Researcher: The target is a NIPSNAP family protein: MAIFEAESWFPIQGKEAEHDAAMQNFLKWVGAHRHLFKEWKSLRYYVKEIAGPNSGRHFIVWEYEDLASFEAYKKRRRDYPGPYAEYKKNDPYHLGVMDHRNMEVEIWYEIDRPLWLE

The starting nanobody, numbered sequentially along its chain, is: QVQLVESGGGMVQPGGSLRLSCAASGFTVSKFLMSWVRRAPGKGPEWVSYIFPSGGKTIYADSVKGRFTISRDNAKNTLYLQMNSLKPEDTALYYCARLDVRPGDFLEYWGQGTQVTVSS

Co-folded model of the target and the binder:
């Protein structure tokens, strides 16, 4: 059963350009080091353009094959050991560009495909 | 503070049944991803089952599927594991766990565990 992790935030006011550059670098860095993120089946990055008080809120959705894959990645990455020390320097979460006061994280699972319109 | 207290372990013959309980305090079990994890002698932790907050969706390890049932009683704030058709390889210390996610982190809260021994 596929698991989705959704993380959302606002860029720090006045640091929008730095935030956008950090996000571009993050995606490039991950693409060059895919073996460190093998559990990430997909990563989708969005902005909520018209969403009332959430307008301008950014979010990423990671896809994992199952909950075990999600946990394996999180445990391996915890505390940024080994090669993840360099990842930490390229992780926008640690670069002072994301407003941590309103960050949210959610876990979703897919509803069965017979309920989908295709 | 988050507290998890497991009970209901014991010694049972192969093919027997046990029901484990996990009394939770400091939080509402129905709002969190809850799980049972076991640690066999000389082995690392093995996830047994999960129950999701929404709709009570459940997931089982292949080794226990069809034999074990995770459930919760929201009124008692308690998690259960019904274990049927027990095998010697089910012998382990069983923990209930609460799994949290938050920005930049992944947290686990564990109880002290309850011993299950399936006599050979």
């Amino acid at each position: 059963m596929a698991i989705f992790e959704a993380e959302s935030w606002f860029p720090i006011q006045g640091k929008e350009a730095e935030h956008d550059a950090a996000m571009q670098n993050f995606l490039k860095w991950v693409g060059a080091h895919r073996h460190l993120f093998k559990e990430w089946k997909s990563l989708r990055y969005y902005v909520k353009e018209i969403a009332g008080p959430n307008s301008g809120r950014h979010f990423i959705v990671w896809e994992y094959e199952d909950l075990a894959s999600f946990e394996a990645y999180k445990k391996r990455r915890r505390d940024y050991p080994g090669p993840y020390a360099e990842y930490k320097k390229n992780d926008p979460y640690h670069l002072g560009v994301m407003d941590h006061r309103n960050m949210e994280v959610e876990i979703w699972y897919e509803i069965d495909r017979p309920l989908w319109l295709e | 503070q988050v507290q998890l207290v497991e009970s209901g372990g014991g010694m049972v013959q192969p093919g027997g049944s046990l029901r484990l309980s996990c009394a939770a305090s400091g939080f509402t079990v129905s709002k969190f991803l809850m799980s049972w994890v076991r640690r066999a002698p000389g082995k690392g932790p093995e996830w047994v089952s999960y129950i999701f907050p929404s709709g009570g969706k459940t997931i089982y390890a292949d080794s226990v599927k069809g034999r074990f049932t995770i459930s919760r009683d929201n009124a008692k704030n308690t998690l259960y594991l019904q274990m049927n058709s027990l095998k010697p390889e089910d012998t382990a210390l069983y923990y209930c766990a609460r799994l949290d996610v938050r920005p930049g982190d992944f947290l686990e809260y564990w109880g002290q565990g309850t011993q299950v021994t399936v006599s050979s």

Modeller: All structures and binding effects here are computed, not measured.

Researcher: The first step is V101→L in the binder's CDR3, where valine rests against the target's F70, V105 and I107. Should it be avoided?

Modeller: No, it boosts predicted binding and is carried forward. Leucine keeps those contacts and adds target E106. The longer side chain probably fills this largely hydrophobic patch better, although binder P103 loses its contact with target V105 and its backbone hydrogen bond to Y93.

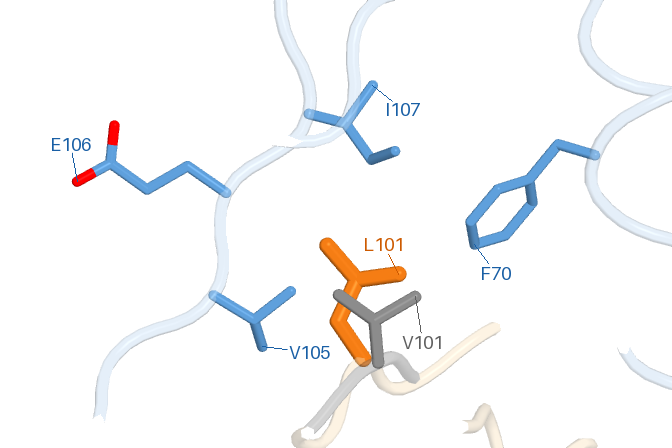
V101→L, with the old side chain gray, the new one orange, and target F70, V105, E106 and I107 blue. The close-ups each come from a single predicted structure, whose polar contacts are dashed; the text goes by what most predictions agree on, which may be fewer bonds.

Researcher: Binder F52 touches target M1 and Y109, while F106 lies against target E71, K74 and K75, its backbone bonded to R78. Does F52→L/F106→E impair binding?

Modeller: Yes, predicted binding is severely impaired, and the pair is dropped. The variant cannot be placed reliably, so its contacts are unknown. Losing both aromatic rings may be responsible, but their effects aren't separated here.

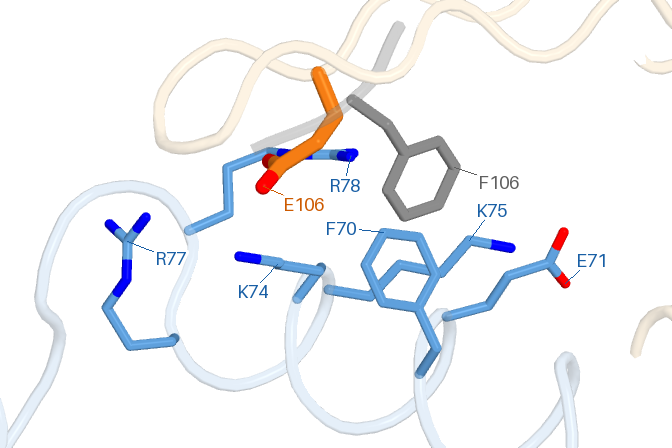
F106→E, laid onto the earlier design's pose, with target F70, E71, K74, K75, R77 and R78.

Researcher: What happens to affinity when F52→M alone replaces that CDR2 ring beside target M1 and Y109?

Modeller: Predicted affinity falls, so F52 stays. Methionine only grazes M1 and loses Y109, suggesting that a flexible chain covers this surface less well than a flat ring.

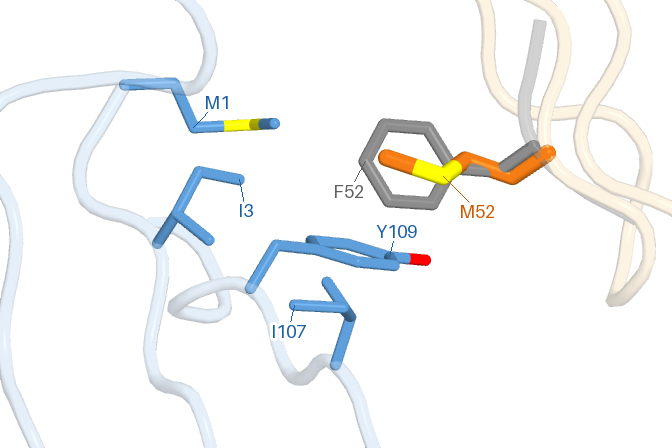
F52→M beside target M1, I3, I107 and Y109.

Researcher: In CDR3, G104 makes a backbone hydrogen bond to target R77. Should G104→R go into the affinity-maturation round?

Modeller: Yes, it is predicted to boost binding and joins L101 in the best design so far. The backbone keeps that bond and adds one to target E7. The side chain forms salt bridges with the target's E7 and D91 and lies against W62, D91 and Y93. Arginine likely suits this site because it offers both positive charge for the acids and a long surface for the rings.

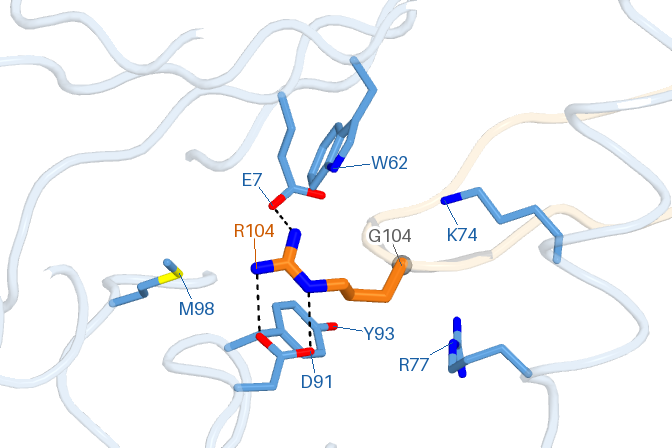
G104→R among target E7, W62, R77, D91 and Y93.

Researcher: Y50→W/R104→D replaces that bridging arginine along with binder Y50, which touches target L67 and hydrogen-bonds to E71. Judge the variant: does binding drop?

Modeller: Yes, modelled binding drops, and neither change is kept. W50 retains the tyrosine's partners and adds target A68. D104 pairs with target R77 and hydrogen-bonds to H94, but loses the arginine's salt bridges and sits near negatively charged D91. Charge reversal is a plausible cause, though the tryptophan may contribute.

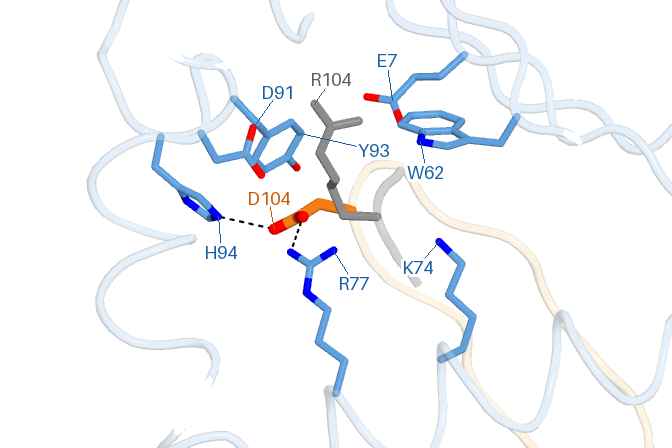
R104→D among target E7, R77, D91, Y93 and H94.

Researcher: Binder G55 in CDR2 has no stable contact, and R102 in CDR3 only brushes target V105. Should G55→Y/R102→K be avoided?

Modeller: No, the pair boosts computed binding, and both enter the best design so far. Y55 skims target Y109 and I111, K102 still brushes V105, and binder K57 picks up target M1. Such light contacts don't clearly explain the gain.

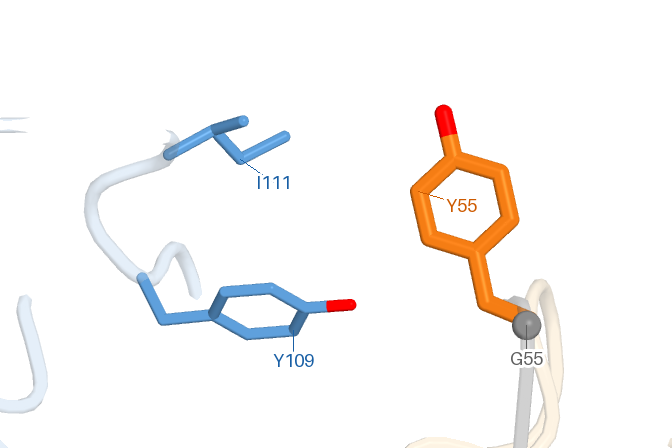
G55→Y beside target Y109 and I111.

Researcher: Binder E108 in CDR3 forms a salt bridge with target K75 but sits near the like-charged E71. Does E108→Y impair binding?

Modeller: No, predicted binding is left about the same, and E108 stays. Tyrosine touches and hydrogen-bonds to E71, while several contacts shift elsewhere. Relief from repulsion may offset the lost salt bridge.

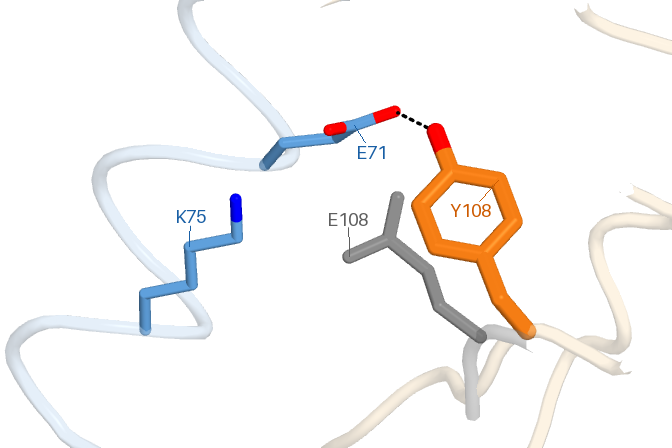
E108→Y beside target E71 and K75.

Researcher: L99 in CDR3 leans on target E71. What happens to affinity with L99→F?

Modeller: Expected affinity holds steady, so leucine remains. Phenylalanine meets target L67 and F70 instead, but binder E108 loses its salt bridge to K75. The gains and losses may cancel.

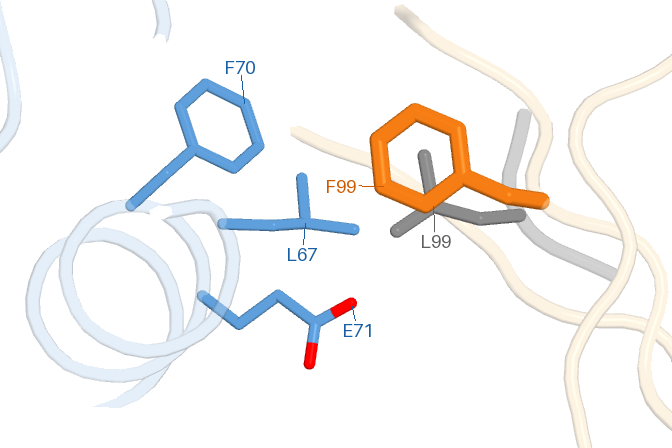
L99→F beside target L67, F70 and E71.

Researcher: Binder F52 now contacts target M1, I3 and Y109. Should F52→I go into the maturation round?

Modeller: No, it is predicted to undermine binding. Isoleucine keeps only Y109. As with methionine, being hydrophobic seems insufficient without the ring's breadth.

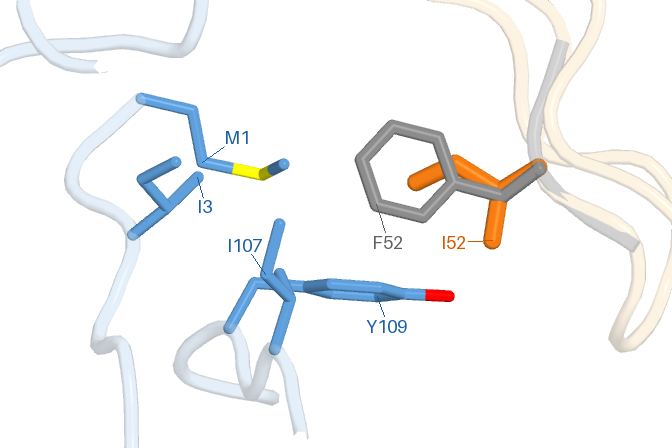
F52→I beside target M1, I3, I107 and Y109.

Researcher: I59 in CDR2 also touches target M1. Judge I59→T: does binding drop?

Modeller: No, it holds steady in the prediction, and the change is set aside. The smaller, more polar threonine still reaches M1, so this contact apparently doesn't require isoleucine.

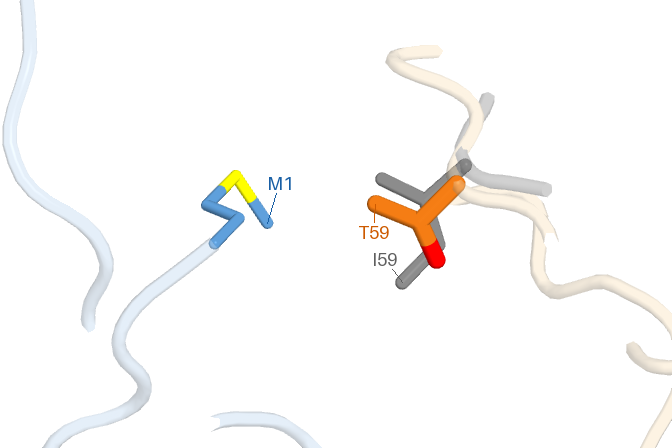
I59→T beside target M1.

Researcher: Binder Y50 sits against L67, on a target helix. Should Y50→F be avoided?

Modeller: Not necessarily; it's predicted to be neutral, though it isn't adopted. Phenylalanine preserves the L67 contact, suggesting that the hydroxyl adds little in this design.

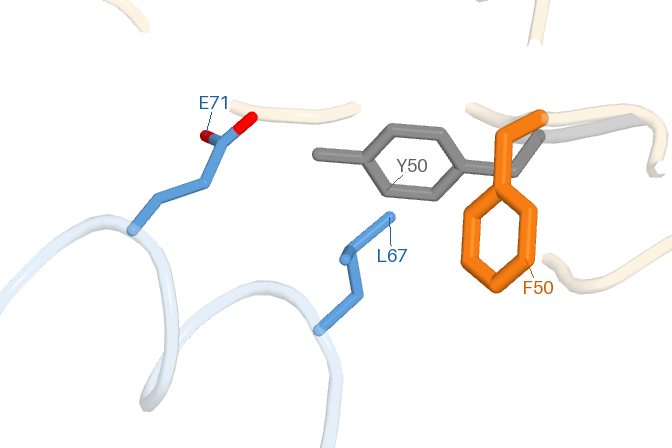
Y50→F beside target L67 and E71.

Researcher: F32 in CDR1 has no lasting target contact, and binder L99 rests on target E71. Does F32→Y/L99→F impair binding?

Modeller: No, modelled binding is left intact, and the best design so far stands. Y32 finds no steady partner either, while F99 meets target F70 and the salt bridge to K75 is again lost. Since L99→F alone is also neutral, F32→Y seems to matter little.

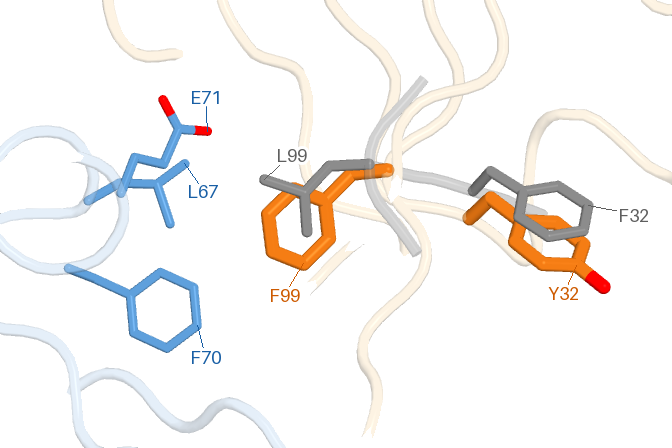
F32→Y/L99→F with target L67, F70 and E71.

Researcher: Binder K102 makes only glancing contact with target V105. What happens to affinity when K102→R restores the original residue?

Modeller: Computed affinity holds steady, and K102 is retained. Arginine touches V105 just as lightly. Because this variant still carries Y55, the earlier paired gain probably comes from G55→Y.

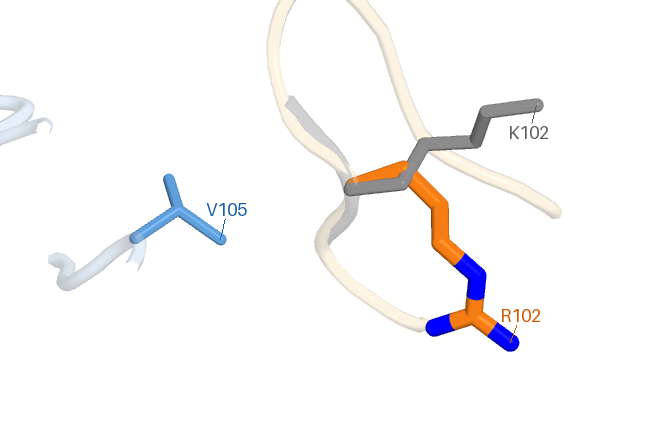
K102→R beside target V105.

Researcher: E108→N removes the binder's charge near target E71 and its salt bridge to K75. Should it go into the maturation round?

Modeller: It's optional, as predicted binding seems unaffected, and it is left out. Asparagine makes no persistent contact. Together with the tyrosine result, this suggests that position 108 contributes little overall.

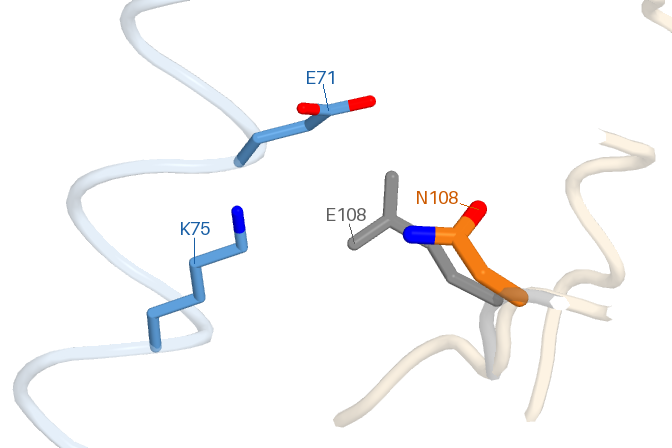
E108→N with target E71 and K75.

Researcher: F106 in CDR3 lies across the target's helical F70, E71, K74 and K75, with a backbone hydrogen bond to R78. Judge F106→D: does binding drop?

Modeller: Yes, predicted binding drops sharply, so F106 stays. Aspartate keeps only the backbone bond. Binder D105 switches its salt bridge from target R78 to R77, and binder E108 loses its bridge to K75. The ring probably covers F70 and the hydrocarbon stems of its charged neighbours, which a short carboxylate cannot do.

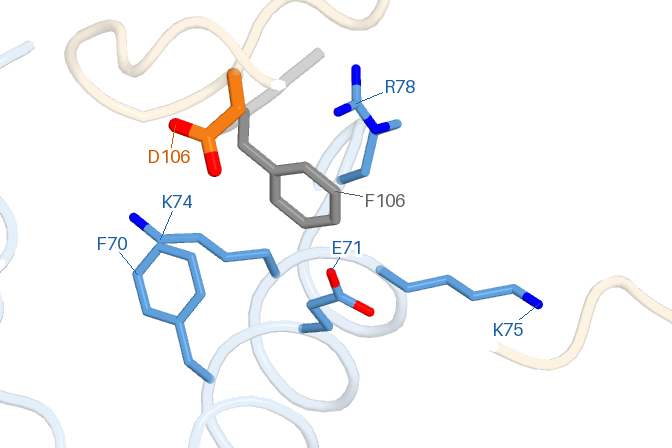
F106→D with target F70, E71, K74, K75 and R78.

Researcher: Binder L101 contacts target F70, V105, E106 and I107, while R104 engages target E7, R77, D91 and Y93. Should L101→N/R104→A be avoided?

Modeller: Yes, expected binding falls steeply, and the pair is discarded. No trustworthy bound arrangement emerges. Making position 101 polar while removing the arginine's charge and reach plausibly weakens both sites, but neither change can be singled out.

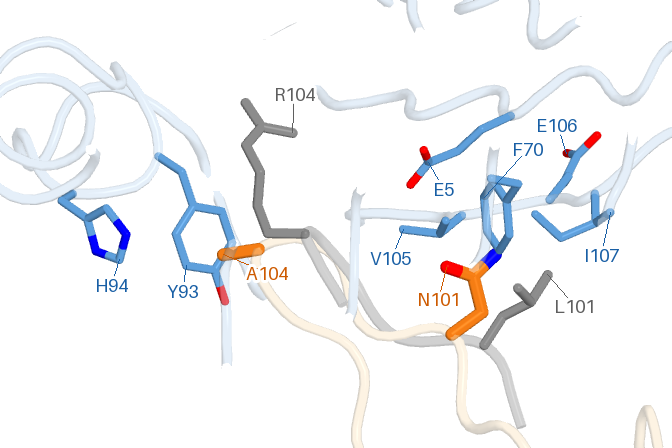
L101→N/R104→A with target E5, F70, Y93, H94, V105, E106 and I107.

Researcher: Which design is best overall?

Modeller: The one carrying G55→Y/V101→L/R102→K/G104→R. It is predicted to bind far better than the starting design, with moderate confidence in its interface.

Its sequence is: QVQLVESGGGMVQPGGSLRLSCAASGFTVSKFLMSWVRRAPGKGPEWVSYIFPSYGKTIYADSVKGRFTISRDNAKNTLYLQMNSLKPEDTALYYCARLDLKPRDFLEYWGQGTQVTVSS

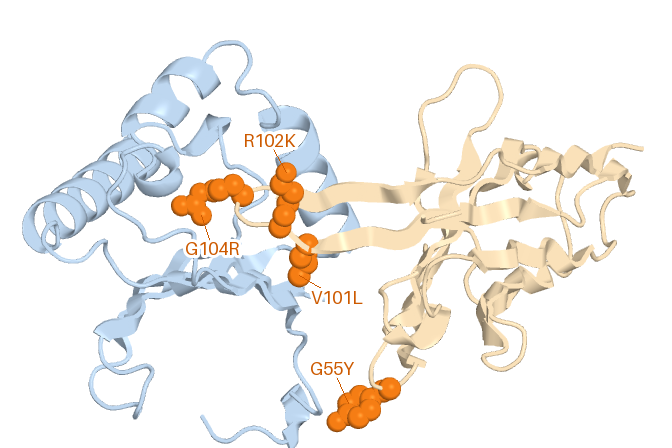
The final complex, with the target pale blue, the binder pale orange and the changed side chains as orange spheres.

Researcher: What does this target want from a binder?

Modeller: The predictions favor an interface carried by CDR3 with support from CDR2. In CDR3, that means leucine at 101 against target F70 and the V105 to I107 strand, arginine at 104 reaching target E7 and D91, and phenylalanine at 106 across the target helix. In CDR2, they favor phenylalanine at 52 against target M1, I3 and Y109, and probably tyrosine at 55.

Binder positions 32, 59, 99, 102 and 108 tolerate the alternatives tried, and 50 accepts phenylalanine. The predictions argue against trading the ring at 52 for an aliphatic chain or the ring at 106 for an acid. On the weaker evidence of paired changes, they also disfavor a polar residue at 101 and a small or acidic one at 104.